The binder covers a two-part surface on its target, a Caudovirales tail fiber assembly family protein. One part is an exposed strand edge with aromatic side chains nearby, and the other is a leucine-rich face of a long helix.

Target sequence: MDRYFYSQKENGFFTDLNKAPSDAVEITTDEWLSLLDGQDNGMKIVSNQEGYPVLTEQPPLSKENLIALAELKKGKLINEANEHMNSRQWPGKAAIGRLKGEELAQYNLWLDYLDALELVDSSSAPDIEWPTPPAVQAR

Starting minibinder, 75 residues: SSYEETLEQVARFLGSEREGELAMAAVEDLRENGEDDSDESIERAIRRVQARDPERILVISNLPEMIEIIKELLA

Modelled complex:
Amino acid sequence: MDRYFYSQKENGFFTDLNKAPSDAVEITTDEWLSLLDGQDNGMKIVSNQEGYPVLTEQPPLSKENLIALAELKKGKLINEANEHMNSRQWPGKAAIGRLKGEELAQYNLWLDYLDALELVDSSSAPDIEWPTPPAVQAR
Amino acid sequence: SSYEETLEQVARFLGSEREGELAMAAVEDLRENGEDDSDESIERAIRRVQARDPERILVISNLPEMIEIIKELLA
């Protein structure tokens, strides 16, 4: 027999009262299934004033969340650019004069890309024009 | 470590360490199953990860936020 419990404190469901937090309330199987169906159809599960789970409209992404997604993307692109250059030993080769020709040209393009990334203003999300990385040379 | 730093950023974005762990696990699940980043595929991955602990099923505070950060992690 399946029993379902909801904890407002943890914002989660439990199937065993002995493992549920002390604030947990029991819900019916029909309520459980209705809540999951609502969540699958884009509704949000929130706690009402009595600590029971109910469905409500899902708000659109906030400006703060759009900025945070932009910060994550910016950091990832910067790390990928540095990995691209470091894995090819370009900074060390440039420092001792061993980077020449096409590799030197590529290194300069990747540095320009990195500079452009660092200038991206994440607070302008979602209206950000992301720089395009240089084309990777075929073998 | 790169995983731990990413988890910290994701958990901060979602407002919950447990939701952050769910998102990271869903990304891994999608990669292991060779699925795309469609909303339907991501939702299936989330449900598969949630099913791994049937005694404690996490409510997702904002499903659009979780979908978007999973897409960013997959990219």

In the starting design, the binder's short strand and flanking loops form backbone hydrogen bonds with target Asn11, Phe13 and Thr15. Its first and fourth helices lie against the target helix bearing Leu69 and Leu72. All structures and effects on binding here come from computation, not measurement. Each variant is compared with the baseline, meaning the best design so far.

Q: Would L63F, in the binder's fourth helix, be predicted to mature affinity?

A: No, predicted affinity stays flat. Binder Leu63 only grazes target Gln39 and Gln58, and phenylalanine does the same. The larger ring apparently finds no extra surface to cover, and the starting design remains the baseline.

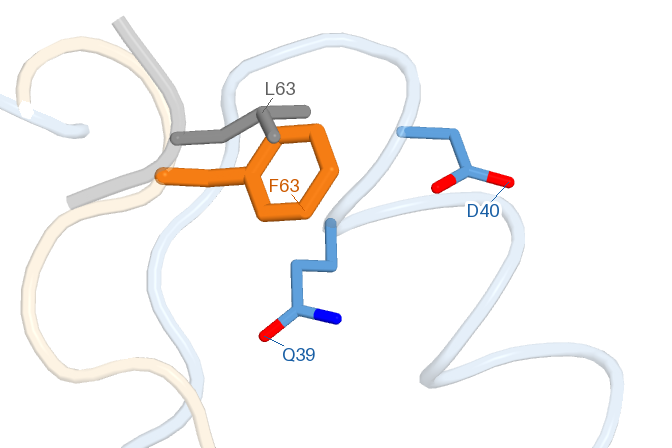
L63F is shown near target Gln39 and Asp40, with the old side chain gray, the new one orange and target residues blue. Here and below, any dashes link polar atoms that lie close in one sampled model; the text follows the consensus of the predictions, so the two can differ.

Q: Would you expect E72I, near the end of the fourth helix, to loosen the binder's hold on the target?

A: No, it greatly tightens the predicted hold. Binder Glu72 lies against target Leu72 and Lys73, whereas isoleucine lies against target Leu69 and Lys73, keeping the backbone hydrogen bond to target Lys76. A compact nonpolar group probably suits this leucine-rich face better than a carboxylate, which is costly to shield from water. Nearby, binder Phe13 gains contact with target Leu72 and binder Pro64 with target Leu61, while binder Glu65 loses its grip on target Leu61 and Asn65. E72I joins the baseline.

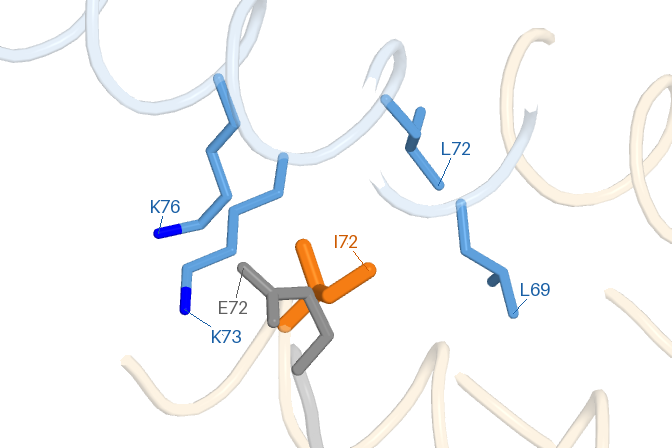
E72I is shown with target Leu69, Leu72, Lys73 and Lys76.

Q: Would the I72Q variant be preferred over the baseline for engaging the target?

A: No, the baseline is predicted to bind far better. Binder Ile72 rests on target Leu69 and Lys73, but the glutamine variant cannot be placed reliably on the target, so there are no new contacts to compare. Since glutamine is an uncharged relative of glutamate, removing the charge seems insufficient to account for isoleucine's advantage.

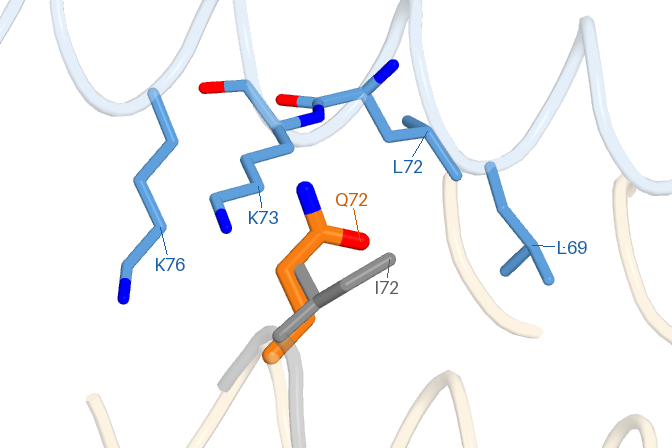
I72Q is shown with target Leu69, Leu72, Lys73 and Lys76.

Q: Would a variant with F13W, in the first helix, be expected to bind less well than the baseline?

A: Yes, much weaker binding is predicted. Binder Phe13 spans target Ala68, Leu69 and Leu72, while tryptophan keeps only Ala68. The bulkier ring may fit poorly between the helices in this setting, and phenylalanine stays.

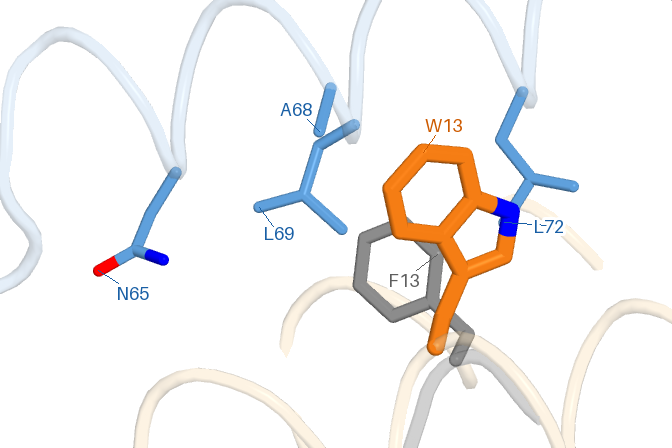
F13W is shown with target Asn65, Ala68, Leu69 and Leu72.

Q: Would E65L, early in the fourth helix, be expected to mature affinity?

A: Yes, it improves predicted affinity. In the baseline, binder Glu65 merely brushes target Leu61, Asn65 and Leu69, whereas leucine settles against them, plausibly extending the nonpolar seam between the helices. Binder Asn62 gains a hydrogen bond to target Asn65, and binder Ile69 and Ile72 now reach target Leu72. In exchange, binder Phe13 and Ile69 leave target Leu69, and binder Ile72 loses its backbone bond to target Lys76. The baseline now carries E65L and E72I.

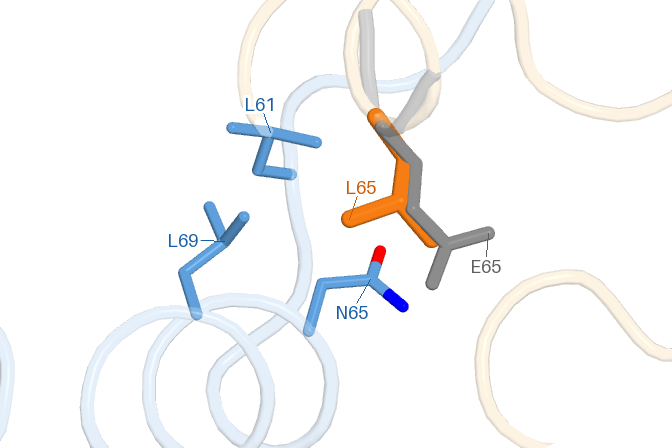
E65L is shown with target Leu61, Asn65 and Leu69.

Q: Would you expect I72M to loosen this binder's hold?

A: Yes, the modelled hold loosens sharply. Binder Ile72 touches target Leu69, Leu72 and Lys73, and methionine trades Leu69 for target Lys76. Both side chains are nonpolar, so shape probably matters: methionine is long and flexible, while isoleucine branches at the beta carbon and holds its bulk near the backbone.

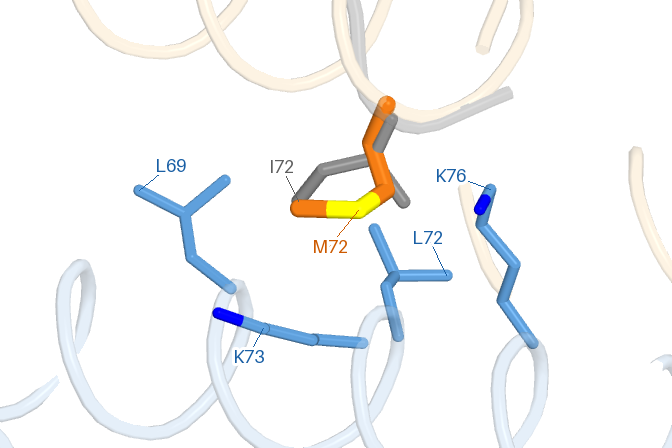
I72M is shown with target Leu69, Leu72, Lys73 and Lys76.

Q: Would the I72Y variant be favored over the baseline for engaging the target?

A: No, the baseline is computed to bind better. Tyrosine keeps target Leu72 and reaches Lys76, but gives up Leu69 and Lys73. Binder Ile69 and Leu73 also lose contact with target Leu72, suggesting that the large ring disturbs the fit of its neighbors.

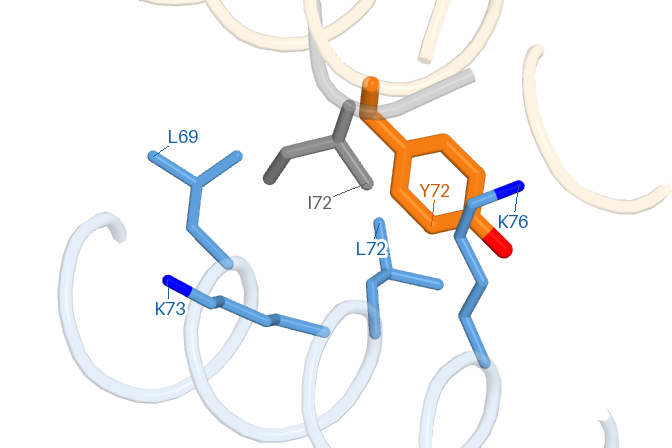
I72Y is shown with target Leu69, Leu72, Lys73 and Lys76.

Q: Would weaker binding be expected from I57W, in the binder's strand?

A: No, comparable binding is predicted. Binder Ile57 pairs its backbone with that of target Phe13 and leans on target Trp32. Tryptophan preserves this arrangement and adds packing against target Phe13 and Leu36. The added contact brings no clear benefit, so the baseline keeps isoleucine.

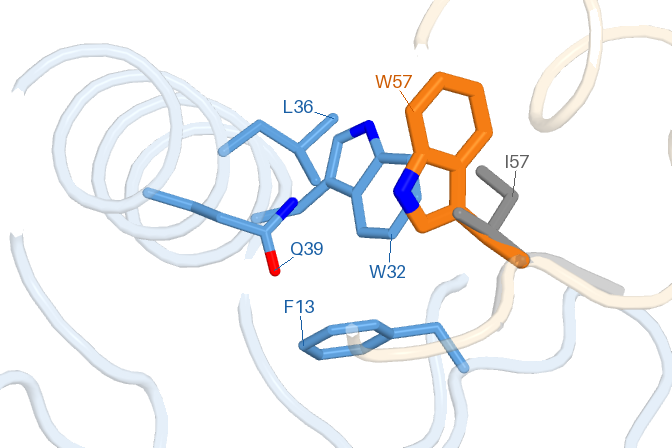
I57W is shown with target Phe13, Trp32, Leu36 and Gln39.

Q: Would I57F be predicted to be an affinity-maturing mutation?

A: No, computed affinity stays level. Like tryptophan, phenylalanine retains isoleucine's backbone bond and its contact with target Trp32, and adds packing with target Phe13 and Leu36. The position seems to accept several large hydrophobic residues, perhaps because their shared contacts already do most of the work.

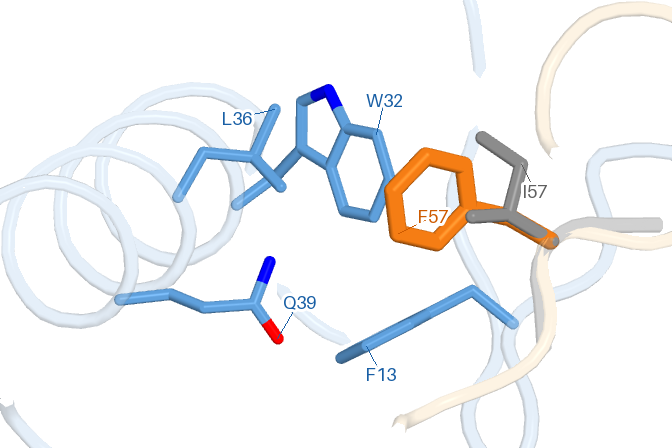
I57F is shown with target Phe13, Trp32, Leu36 and Gln39.

Q: Would you expect I72V to weaken the binder's grip?

A: No, the predicted grip is about the same. Valine keeps isoleucine's contacts with target Leu72 and Lys73 but no longer reaches Leu69, so losing Leu69 cannot by itself explain the methionine and tyrosine results. What valine shares with isoleucine is a compact, nonpolar, beta-branched shape, the likelier requirement. Binder Ile72 stays.

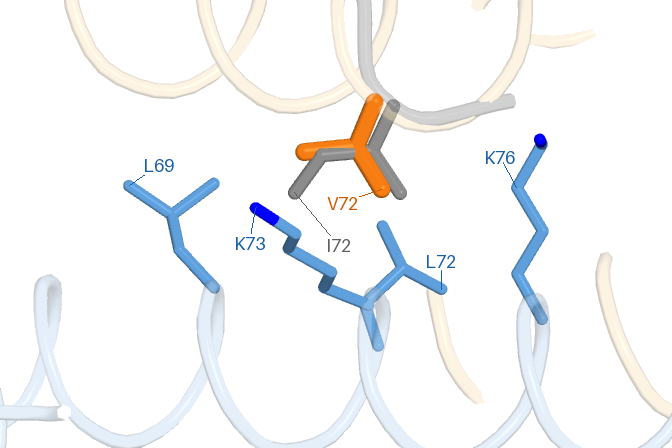
I72V is shown with target Leu69, Leu72, Lys73 and Lys76.

Q: Would a variant with V59P, in the loop after the binder's strand, be preferred over the baseline?

A: No, the baseline is expected to bind better. Binder Val59 hydrogen-bonds through its backbone to target Asn11 and nestles against target Asn11, Phe13 and Ile45. Proline touches target Asn11, Gly12 and Phe13, but loses Ile45 and the hydrogen bonding. Having no backbone NH and little freedom to rotate, proline is probably unable to continue the pairing along this strand edge.

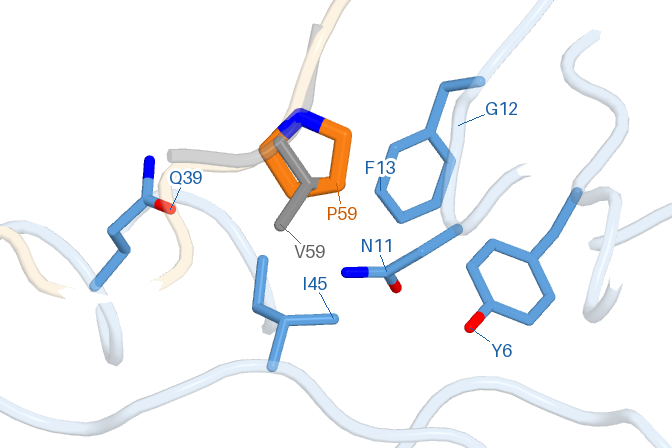
V59P is shown with target Tyr6, Asn11, Gly12, Phe13 and Ile45.

Q: Would a variant with E19K, in the second helix, be expected to bind less well than the baseline?

A: Yes, weaker binding is predicted. Binder Glu19 only skims target Asn11, and lysine makes no lasting contact with the target. Binder Val59 and Ser61 lose some hydrogen bonding to target Asn11, and Ser61 loses its backbone bond to target Lys44. The charge reversal may unsettle that loop indirectly, but the mutated residue's own contacts do not explain the result.

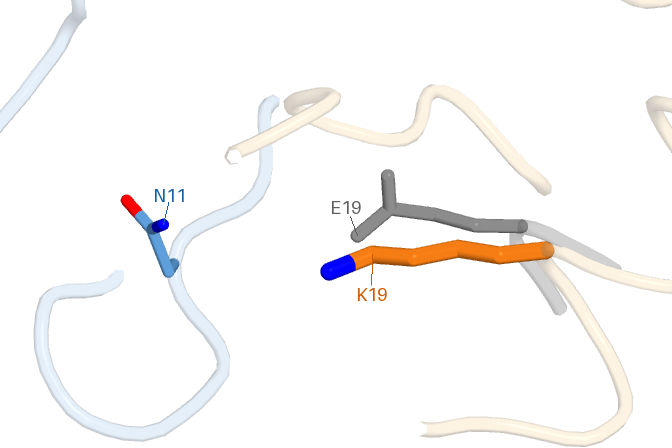
E19K is shown with target Asn11.

Q: Would N62G, in the loop leading into the fourth helix, be predicted to mature affinity?

A: No, it erodes predicted affinity. Binder Asn62 hydrogen-bonds to target Asn65, whereas glycine has no persistent contact, and binder Pro64 also slips off target Leu61. Both the missing polar side chain and a more flexible loop could contribute.

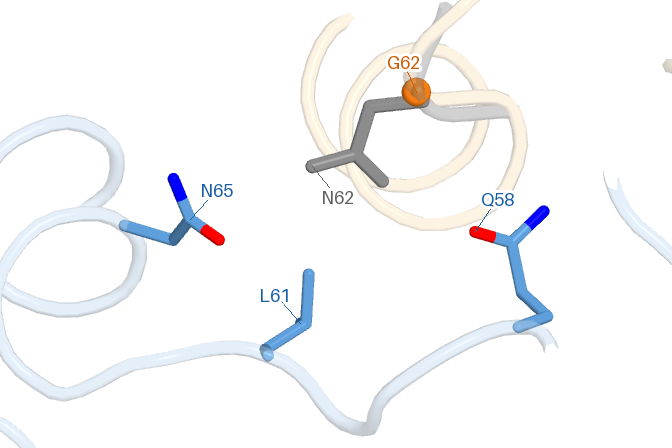
N62G is shown with target Gln58, Leu61 and Asn65.

Q: Would you expect I72D to loosen the hold on the target?

A: Yes, the computed hold loosens. Of isoleucine's partners, target Leu69, Leu72 and Lys73, aspartate retains only Leu72. It forms no salt bridge with the nearby target lysines, and its short, charged side chain probably covers this face poorly. The contacts leave unclear why it costs less than methionine.

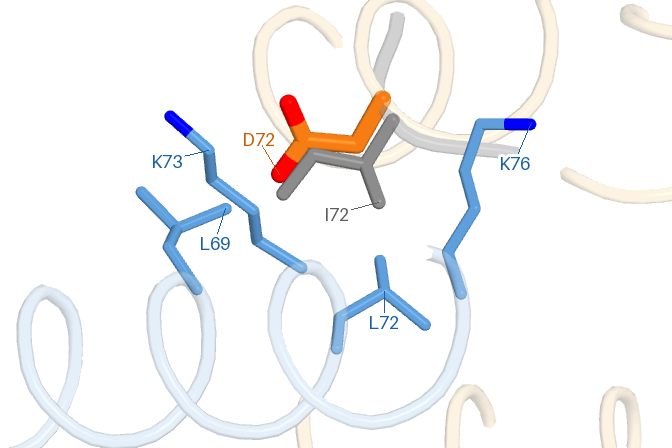
I72D is shown with target Leu69, Leu72, Lys73 and Lys76.

Q: With E65L now in place, would an F13W variant be preferred over the baseline?

A: No, neither is predicted to bind better. Here binder Phe13 rests only on target Ala68, and tryptophan adds target Glu71 and Leu72 without a clear gain, so it is not adopted. The same mutation carries a large penalty without E65L. One reading is that binder Leu65 makes the interface less reliant on the first helix's aromatic ring.

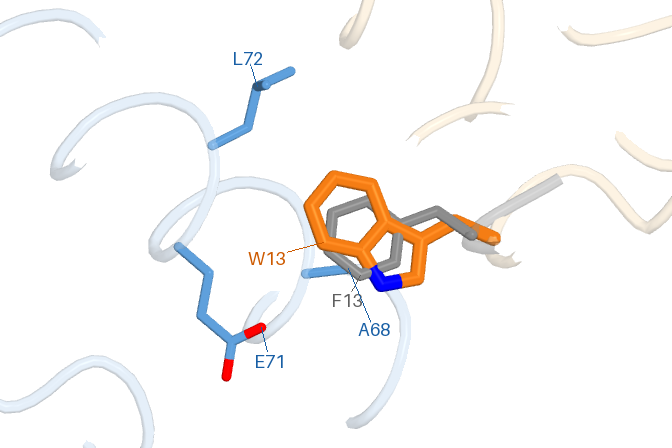
F13W is shown with target Ala68, Glu71 and Leu72.

Q: Would poorer binding be expected from E55G, in the loop before the binder's strand?

A: No, similar binding is predicted. Binder Glu55 pairs its backbone with target Thr15 and forms a salt bridge with target Lys19, but also sits near the negative charge of target Asp16. Glycine keeps only the backbone bond. Removing an attraction and a repulsion together may leave little net change.

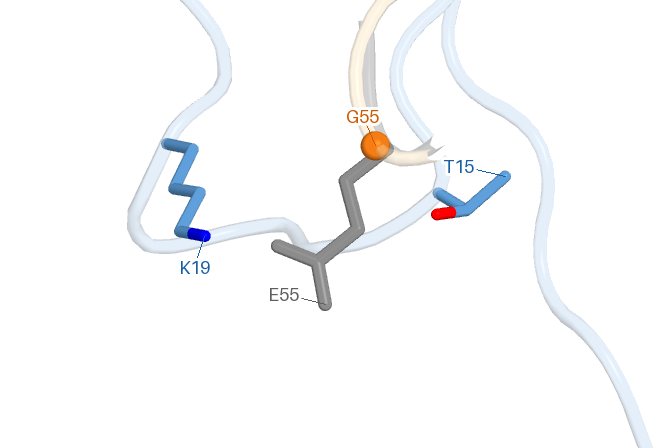
E55G is shown with target Thr15 and Lys19.

Q: Would E68A, in the fourth helix, be expected to mature affinity?

A: No, modelled affinity stays flat. Binder Glu68 lies against target Leu69, and alanine does too. The carbons nearest the backbone apparently suffice for this contact, with the carboxylate adding little.

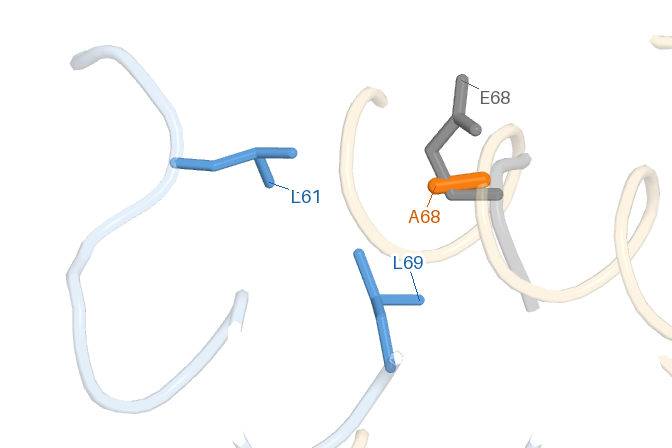
E68A is shown with target Leu61 and Leu69.

Q: Would you expect R18G, in the second helix, to loosen the binder's hold?

A: No, the predicted hold is essentially unchanged. Binder Arg18 forms a salt bridge with target Glu10, while glycine has no stable partner on the target. Binder Val59 and Ser61 also shed some hydrogen bonding to target Asn11. Salt bridges at a protein surface often contribute little because water competes for the charges, which may be the case here.

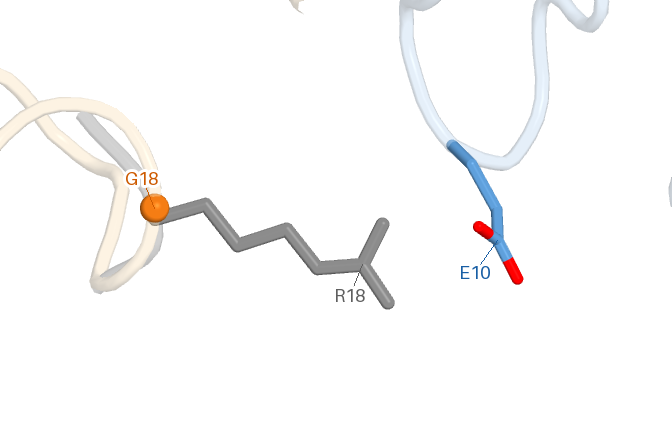
R18G is shown with target Glu10.

Q: Would the E55V variant be preferred over the baseline for engaging the target?

A: No, neither is computed to bind better. Valine gives up glutamate's backbone bond to target Thr15, its salt bridge with target Lys19 and its closeness to the like charge of target Asp16. It instead lies against target Phe14 and Lys19, while binder Arg56 gains contact with target Gly12. Taken with the glycine result, this suggests a tolerant position, and the baseline stands.

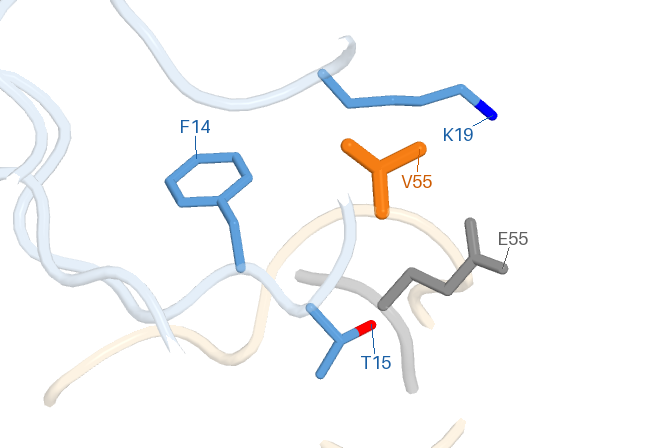
E55V is shown with target Phe14, Thr15 and Lys19.

The best design overall carries E65L and E72I. It is predicted to bind far better than the starting design, and its interface is modelled with confidence.

Final sequence: SSYEETLEQVARFLGSEREGELAMAAVEDLRENGEDDSDESIERAIRRVQARDPERILVISNLPLMIEIIKILLA

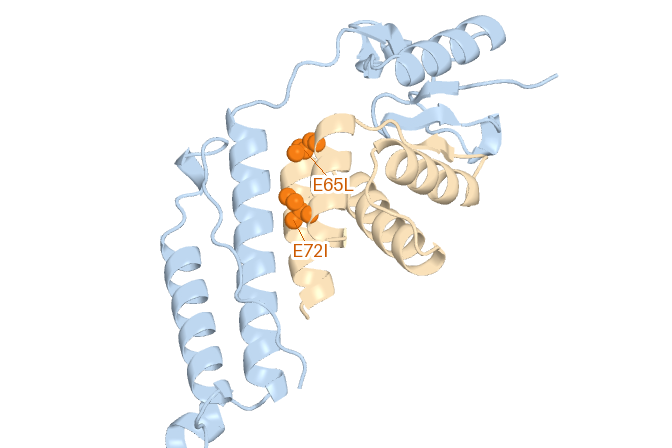
The whole final complex is shown with the target pale blue, the binder pale orange and the side chains introduced by E65L and E72I as orange spheres.

The predictions favor a binder that meets the target's leucine-rich helix with well-fitted nonpolar side chains. Binder position 72 does best with isoleucine or valine against target Leu72 and Lys73, and glutamate, aspartate, glutamine, methionine and tyrosine are all best avoided there. Binder position 65 favors leucine over glutamate for covering target Leu61, Asn65 and Leu69, while binder position 62 favors hydrogen-bonding asparagine over glycine. Phenylalanine is the safer choice at binder position 13, since tolerance of tryptophan depends on the surrounding sequence.

Along the target's strand edge, the predictions favor keeping the backbone pairing with target Asn11 and Phe13. That means valine rather than proline at binder position 59, and a hydrophobic residue beside target Trp32 at binder position 57, where isoleucine, phenylalanine and tryptophan serve about equally. Binder Glu19 is better kept than reversed to lysine, although the reason is uncertain. The charged side chains of binder Arg18, Glu55 and Glu68 appear individually dispensable, so the priority is close nonpolar fit on the target's helix and intact pairing along its strand.